# Substitutions in a nanobody against a wyosine synthase

The target is S-adenosyl-L-methionine-dependent tRNA 4-demethylwyosine synthase from Euryarchaeota, possibly just one domain of it. Its site consists mainly of strands, bearing hydrophobic and charged side chains.

Target sequence: MDSYPDNLYITLPAPTKEIYEHICNPQIKDGWSKLNESLELIQKIKTKRRILRLTLVKDFNMKGVEEYSKLIEKTNPDYIEAKAYMFVGYSRKRLEVENMPMFDDVLEFCKELEEKTGYKSIDFAKDSRVILLSRN

Starting nanobody (VHH): QVQLQESGGGLVQPGGSLRLSCAASGLTDGIYRLSWYRQAPGKERELVATTTARLPYEQYADSVKGRFTISRDNAKNTVSLQMNSLKPEDTAVYYCNLLNVTADPPRDYWGQGTQVTVSS

This is the structural model for those sequences.
């Protein structure tokens, strides 16, 4: 039988290093480099499905779709989950409630992703402010 | 606990039809991929059809396109597979699968399977 995982996923919080460092204020010096290594490695690991998760923050990382498209190509995921950041916990130190996107903000961002990638929106959950995309 | 129960399998003559149904209970919030897989003796489990809960986005294995139709009834938490023009090659155990894509980590749920046998 198969001895490999059914699903692998990576959370991508930003399209560029600059945005990543601004949003995440990383404690690990080489966090962006390690994230990019993981994006390349995930397509080499045997699994049934690869999922790329985008955590969207209004006015911060809901831009640079061309840069997102390059990272998506590097990852070659089966699914992209585009989800609004939720204003909770430690994120309150650097972000405001106004940085939490509404579903319509997520929808508009995903339309841009569709234009720049081969992925299409295939489902959503409005209450969770999330859209699922798949390559077709 | 998420539980899946398949039904509708059986013995049918070539050219016949069957409708499989999968009842889900215990679902949590999230985005689910709803799928049917099948496994013939000595073969690996293969995807037959998949769909989503809210948008009419369906995909099928090439071997069943035009003959099988996946559908869902969100009010009853069921997903169905209408199988027409059945062939002996369709003989397999059919499994319902739900993938909660937005769970952390993403989580698959499988039914126990229902046998479909296409024979004269």
């Amino acid at each position: 039988m198969d001895s490999y995982p059914d699903n692998l996923y990576i959370t991508l919080p930003a399209p560029t290093k600059e945005i990543y460092e601004h949003i995440c204020n990383p404690q690990i010096k080489d966090g962006w480099s390690k994230l990019n290594e993981s994006l390349e490695l995930i397509q080499k690991i045997k699994t049934k499905r690869r999922i790329l998760r985008l955590t969207l923050v209004k006015d911060f990382n809901m831009k640079g779709v061309e840069e997102y498209s390059k990272l998506i190509e590097k990852t070659n995921p089966d699914y992209i989950e585009a989800k609004a950041y939720m204003f909770v916990g430690y994120s309150r130190k650097r972000l405001e409630v106004e940085n939490m996107p509404m579903f319509d903000d997520v929808l508009e961002f995903c339309k841009e992703l569709e234009e720049k990638t081969g992925y299409k929106s295939i489902d959503f959950a409005k209450d969770s402010r999330v859209i699922l995309l798949s390559r077709n | 606990q998420v539980q899946l129960q398949e039904s509708g399998g059986g013995l049918v003559q070539p050219g016949g039809s069957l409708r499989l149904s999968c009842a889900a209970s215990g679902l949590t919030d999230g985005i689910y991929r709803l799928s049917w897989y099948r496994q013939a003796p000595g073969k690996e489990r293969e995807l037959v059809a998949t769909t989503t809960a809210r948008l009419p986005y369906e995909q099928y294995a090439d071997s069943v396109k035009g003959r099988f139709t996946i559908s869902r009834d969100n009010a009853k938490n069921t997903v169905s597979l209408q199988m027409n023009s059945l062939k002996p090659e369709d003989t397999a155990v059919y499994y319902c699968n739900l993938l909660n894509v937005t769970a952390d980590p993403p989580r698959d749920y499988w039914g126990q399977g229902t046998q479909v046998t296409v024979s004269s």

Numbering runs sequentially along each chain and follows no antibody scheme. All structures and binding changes here come from a computational model, and none is measured. Each round modifies the working design, the best so far, and is compared with it.

## Round 1: Leu55Trp + Asp108Tyr

Does Leu55Trp + Asp108Tyr make a better binder?

Prediction: No, a far poorer one. Binder Leu55 rests against target Ile122, Asp123 and Phe124, while binder Asp108 hydrogen-bonds to Asn7 and forms a salt bridge with Arg49. The variant has no reliable pose. Added bulk or lost charge could be responsible.

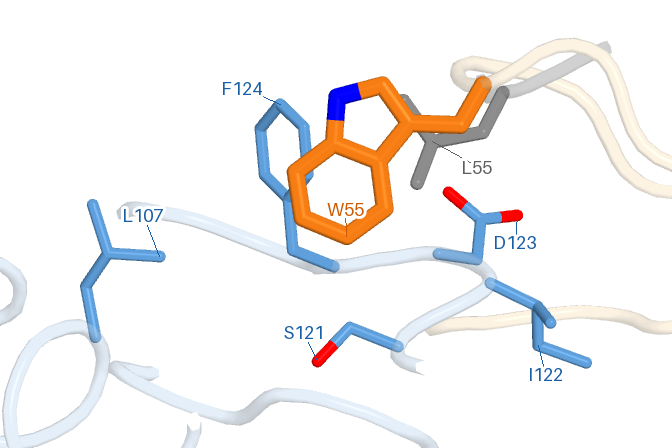
Leu55Trp near target Ile122, Asp123 and Phe124, with the old side chain gray, the new one orange and target residues blue. Here and below, any dashes link polar atoms that lie close in one sampled model; the discussion ignores those that don't recur across predictions.

## Round 2: Thr52Ser + Pro106Asp

Is Thr52Ser + Pro106Asp deleterious to binding?

Prediction: Yes, severely. Binder Thr52 hydrogen-bonds to the target's Ile122 backbone, and Pro106 lies against target Asn7, Tyr9, Ile51 and Arg53. The variant cannot be placed confidently. Serine retains a hydroxyl, so replacing proline's rigid, nonpolar ring with a charge seems the likelier cause.

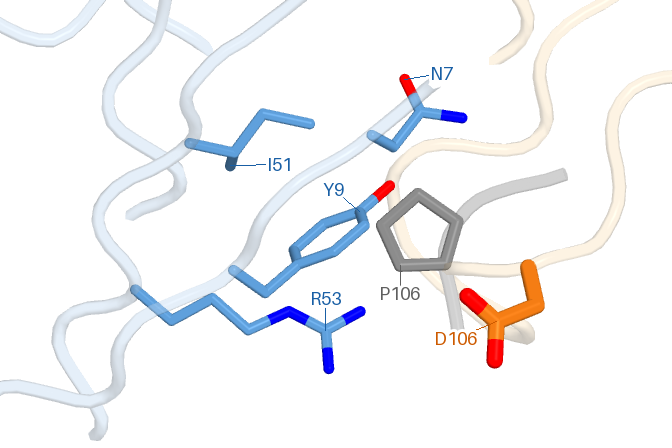
Pro106Asp near target Asn7, Tyr9, Ile51 and Arg53.

## Round 3: Ile31Val + Thr52Ser + Arg54Ile + Leu99Ile

Are these four substitutions tolerated without loss of affinity?

Prediction: No, affinity is lost. Binder Ile31 contacts target Phe124, Val130 and Leu132, Arg54 hydrogen-bonds to Asp123 and Phe124, and Leu99 touches Arg49. With no trustworthy pose for the variant, the loss cannot be traced to any one substitution.

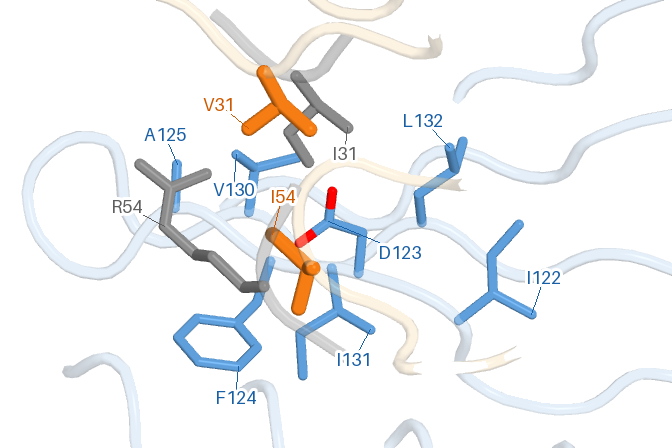
Arg54Ile and Ile31Val, overlaid on the earlier pose, near target Asp123, Phe124, Val130 and Leu132.

## Round 4: Arg33Tyr + Tyr57Leu

Would you expect Arg33Tyr + Tyr57Leu to help the binder engage?

Prediction: No, it should greatly hinder engagement. Binder Arg33 hydrogen-bonds to target Tyr79 and touches Ile122 and Leu132, while binder Tyr57 also leans on Ile122. The variant's pose is uncertain, but altering two neighbors of Ile122 together may disrupt that patch.

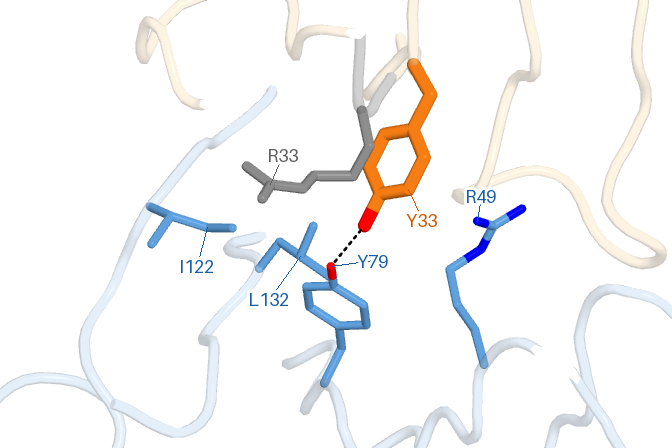
Arg33Tyr near target Arg49, Tyr79, Ile122 and Leu132.

## Round 5: Arg54Met + Ala103Gly

Does Arg54Met + Ala103Gly do anything to binding?

Prediction: Yes, it strengthens it. Binder Met54 loses arginine's hydrogen bond to the target's Phe124 backbone, but still covers Phe124 and keeps its own backbone bond to Asp123. Gly103 preserves the backbone bond to target Arg53. Elsewhere, binder Leu55 gains contact with Ser121, while Asp104 loses its salt bridge to Arg53.

Flexible, nonpolar methionine may suit the Phe124 ring, though glycine could equally contribute. Both substitutions enter the working design.

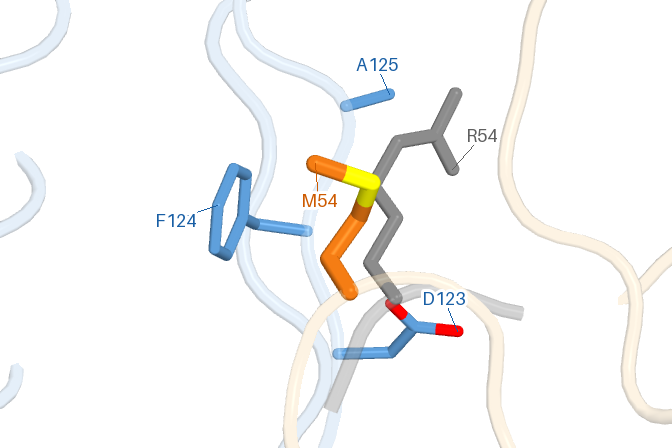
Arg54Met near target Asp123, Phe124 and Ala125.

## Round 6: Arg33Gln + Leu99Glu

Is the binder worse after Arg33Gln + Leu99Glu?

Prediction: Yes, it binds far worse. Binder Arg33 reaches target Tyr79, Ile122 and Leu132, and Leu99 lies against Arg49. Glutamate might seem a natural partner for that arginine, yet no dependable pose emerges. Both replacements offer less nonpolar surface, which may matter here.

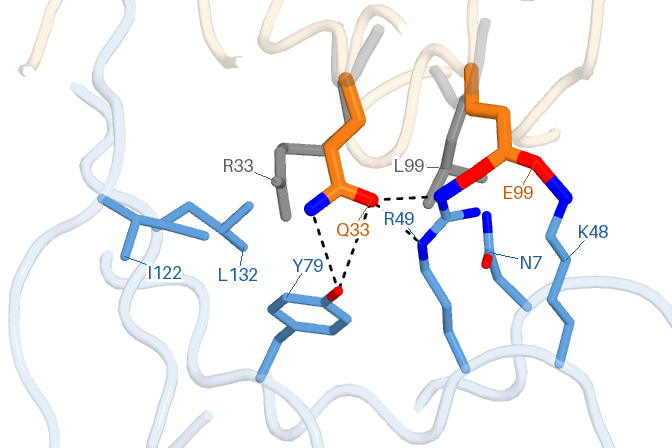
Arg33Gln and Leu99Glu near target Arg49, Tyr79, Ile122 and Leu132.

## Round 7: Ala53Pro + Asp108Glu

Does Ala53Pro + Asp108Glu improve on the working design?

Prediction: No, it is a much poorer binder. Binder Ala53's backbone hydrogen-bonds to target Asp123, whereas Pro53 only grazes it. Glu108 keeps the Arg49 salt bridge but loses the bond to Asn7. Proline lacks an amide hydrogen and restricts the backbone, so it may distort CDR2, although its effect is not isolated.

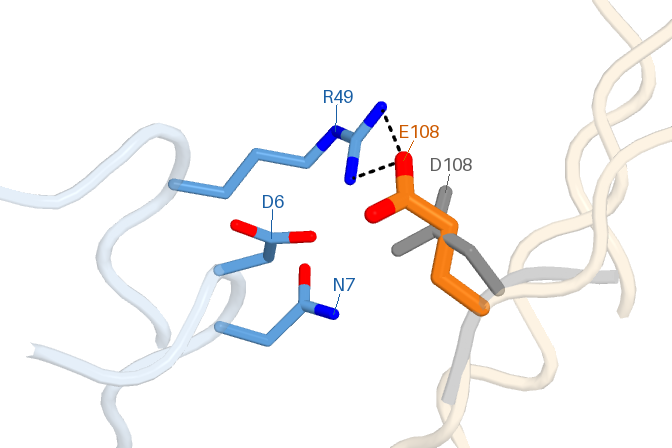
Asp108Glu near target Asp6, Asn7 and Arg49.

## Round 8: Ile31Val + Arg33Leu

Is Ile31Val + Arg33Leu deleterious to binding?

Prediction: No, it is advantageous. Binder Val31 keeps isoleucine's contacts except target Ile131. Leu33 gives up the Tyr79 hydrogen bond and the Ile122 contact, and sits against Arg49, Tyr79 and Leu132. Binder Asp29 and Ser35 gain hydrogen bonds to target Ser128 and Arg49, respectively, while Ala53 loses its bond to Asp123.

Removing a positive charge near target Arg49 plausibly helps, provided the replacement packs well. Both substitutions are carried forward.

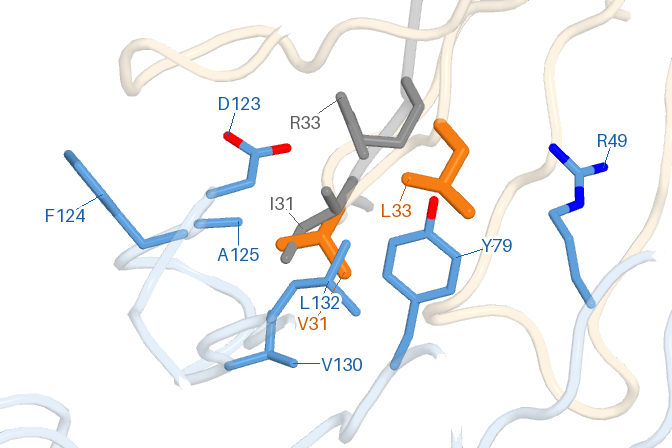
Ile31Val and Arg33Leu near target Arg49, Tyr79, Phe124, Val130 and Leu132.

## Round 9: Leu33Phe + Asn97Gly

Is Leu33Phe + Asn97Gly tolerated without loss of affinity?

Prediction: Yes, with affinity about unchanged. Binder Phe33 meets the same target residues as leucine, while Gly97 forfeits asparagine's hydrogen bond to Arg49. The ring appears to fit, but the two effects could be small or could cancel. The working design keeps Leu33 and Asn97.

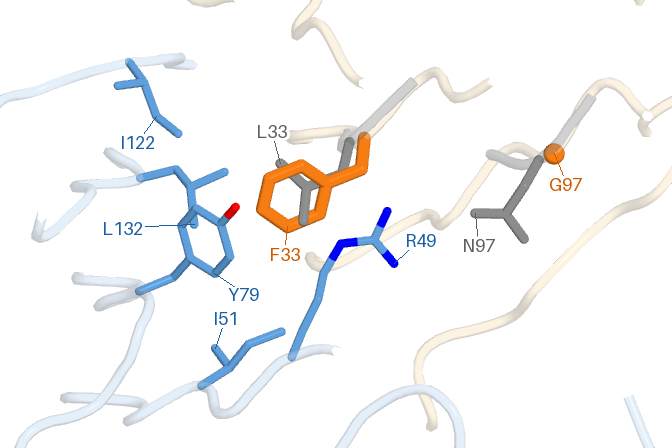
Leu33Phe and Asn97Gly near target Arg49, Ile51, Tyr79 and Leu132.

## Round 10: Leu33Phe + Thr52Ser + Gln59Ser + Asp108Glu

Would you expect this combination to help engagement?

Prediction: Yes, it should help. Binder Phe33 adds target Ile51 to leucine's contacts, and Ser52 keeps threonine's bond to the Ile122 backbone. Ser59 drops a marginal contact with Asn136. Glu108 loses the links to Asn7 and Arg49 and remains near the like-charged Asp6. Meanwhile, binder Thr50 gains a hydrogen bond to Arg49 as Asn97 loses one, and Ala53 regains Asp123.

Fuller packing may explain the gain, but no single substitution can claim it. All four are kept. Ser52 and Glu108 also appear in earlier losing variants, showing how much accompanying changes matter.

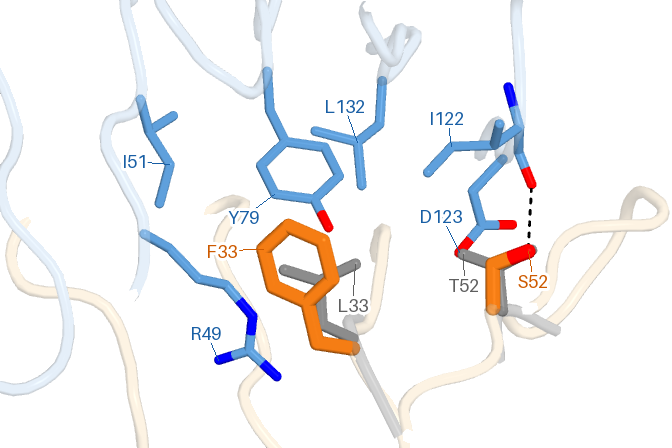
Leu33Phe and Thr52Ser near target Arg49, Ile51, Tyr79, Ile122 and Leu132.

## Round 11: Asp29Val + Tyr32Trp

Does Asp29Val + Tyr32Trp affect binding at all?

Prediction: Yes, it weakens it greatly. Binder Asp29 hydrogen-bonds to target Ser128, and Tyr32's backbone bonds to Asp123. The variant adopts a different pose, with Val29 against target Pro5 and Trp32 lacking a stable contact. Losing CDR1's polar anchors may outweigh any relief of repulsion between Asp29 and target Asp127.

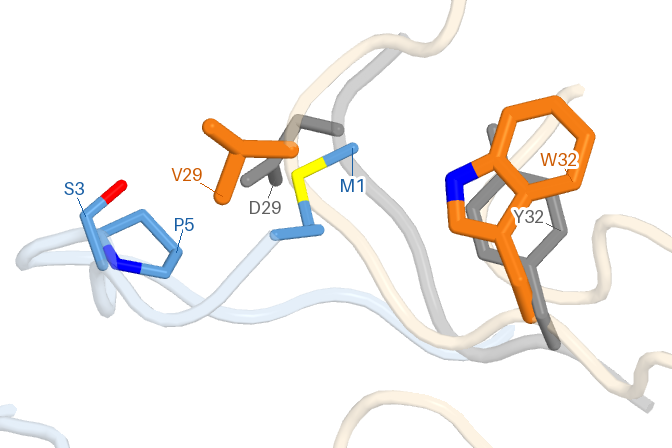
Asp29Val and Tyr32Trp near target Met1, Ser3 and Pro5, with the old binder overlaid on the new pose.

## Round 12: Gly30Lys + Tyr57Gln + Leu99Trp + Thr102Gln

Is the binder worse after these four substitutions?

Prediction: Yes, it binds much worse. Binder Lys30 forms a salt bridge with target Asp127, Trp99 reaches Arg49, Ile51 and Tyr79, and Gln102 bonds to Glu81. However, the pose shifts: Gln57 lacks tyrosine's contacts with target Tyr79 and Ser134, Gln102 loses Lys83 and Val130, and Asp29 lets go of Ser128. The attractive new contacts apparently cannot repay those losses.

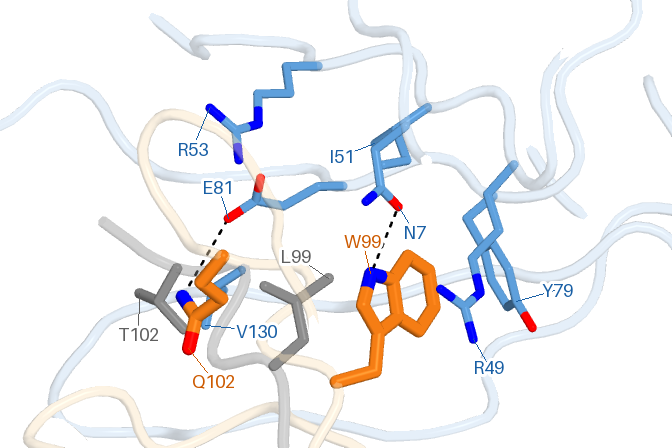
Thr102Gln and Leu99Trp near target Asn7, Arg49, Arg53, Tyr79 and Glu81.

## Round 13: Ser52Thr + Met54Phe + Tyr57Met + Gly103Asn

Is this version a better binder than the working design?

Prediction: No, it is far poorer. Binder Ser52, Met54 and Tyr57 line the target's Ile122–Phe124 stretch, and Gly103 bonds to Arg53. The variant's placement is unreliable. Threonine has been accommodated before, so suspicion falls more on the added bulk at 54 and 103 or the missing tyrosine.

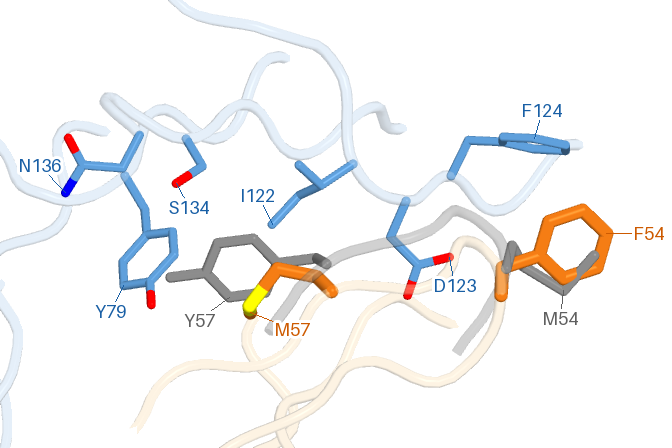
Tyr57Met and Met54Phe near target Tyr79, Ile122, Phe124 and Ser134.

## Round 14: Asp29Ala + Pro56Met + Val101Phe + Thr102Ile

Is this set of substitutions deleterious to binding?

Prediction: Yes, strongly. Binder Asp29 holds target Ser128, Pro56 brushes Ile122, and Val101 and Thr102 touch Leu132 and Val130 while their backbones bond to Arg53. No credible pose is found. Alanine cannot make aspartate's side-chain bonds, and larger residues may crowd CDR3, but the causes remain entangled.

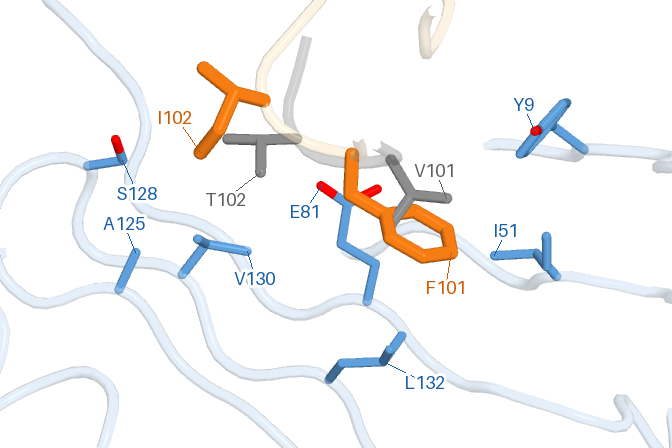
Val101Phe and Thr102Ile near target Ile51, Glu81, Val130 and Leu132.

## Round 15: Val31Met + Tyr57Ile

Is Val31Met + Tyr57Ile tolerated without loss of affinity?

Prediction: No, affinity falls sharply. Binder Val31 nestles among target Phe124, Val130 and Leu132, while Tyr57 hydrogen-bonds to Tyr79 and covers Ile122 and Ser134. The variant has no convincing pose. Methionine may be too long, and isoleucine supplies neither tyrosine's ring nor its hydroxyl.

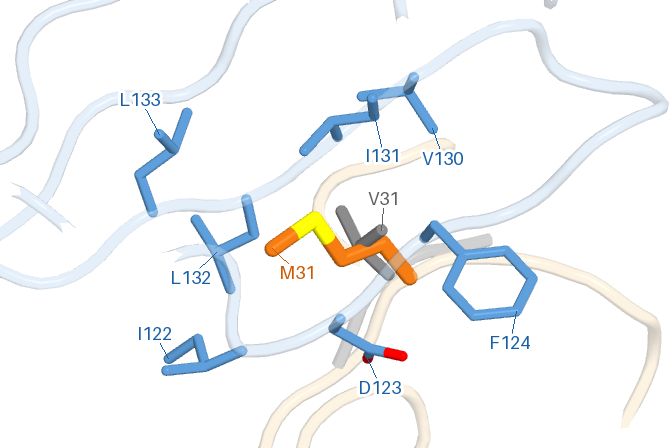
Val31Met, overlaid on the earlier pose, near target Phe124, Val130 and Leu132.

## The resulting design

The best design comes from round 10 and carries Ile31Val + Arg33Phe + Thr52Ser + Arg54Met + Gln59Ser + Ala103Gly + Asp108Glu. It is predicted to bind far better than the starting nanobody, with a confidently modelled interface.

Final sequence: QVQLQESGGGLVQPGGSLRLSCAASGLTDGVYFLSWYRQAPGKERELVATTSAMLPYESYADSVKGRFTISRDNAKNTVSLQMNSLKPEDTAVYYCNLLNVTGDPPREYWGQGTQVTVSS

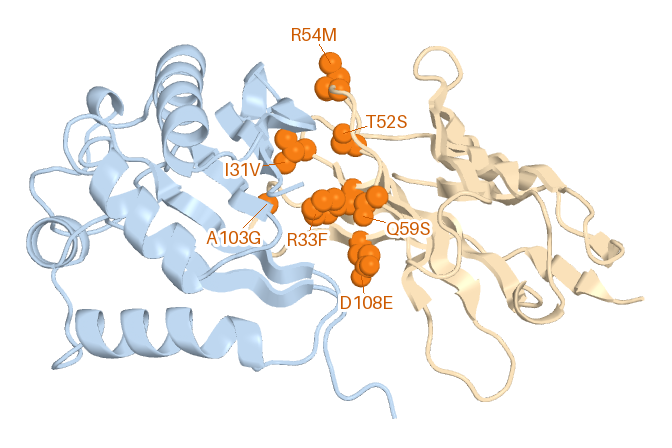
The final complex, with the target pale blue, the binder pale orange and side chains that differ from the start as orange spheres.

## What this target wants

The predictions favor a compact hydrophobic residue at binder position 31, against target Phe124, Val130 and Leu132, and leucine or phenylalanine at 33, against Arg49, Tyr79 and Leu132. Along target Ile122–Phe124, they favor a small hydroxyl side chain at 52, methionine at 54, leucine at 55 and a backbone free to hydrogen-bond. Tyrosine at 57 seems worth keeping: every variant replacing it fares far worse, though each has other changes too.

They also favor retaining binder Asp29 beside target Ser128, Pro106 against Tyr9, and modest side chains at 101–103, whose backbone engages Arg53. In the final model, framework Arg45 adds salt bridges to target Asp2 and Asp6.

Since substitutions are always combined, the warnings are tentative. The predictions argue against proline at 53, aspartate at 106, large rings at 54, 55 or 101, and new contacts that come at the expense of the existing pose.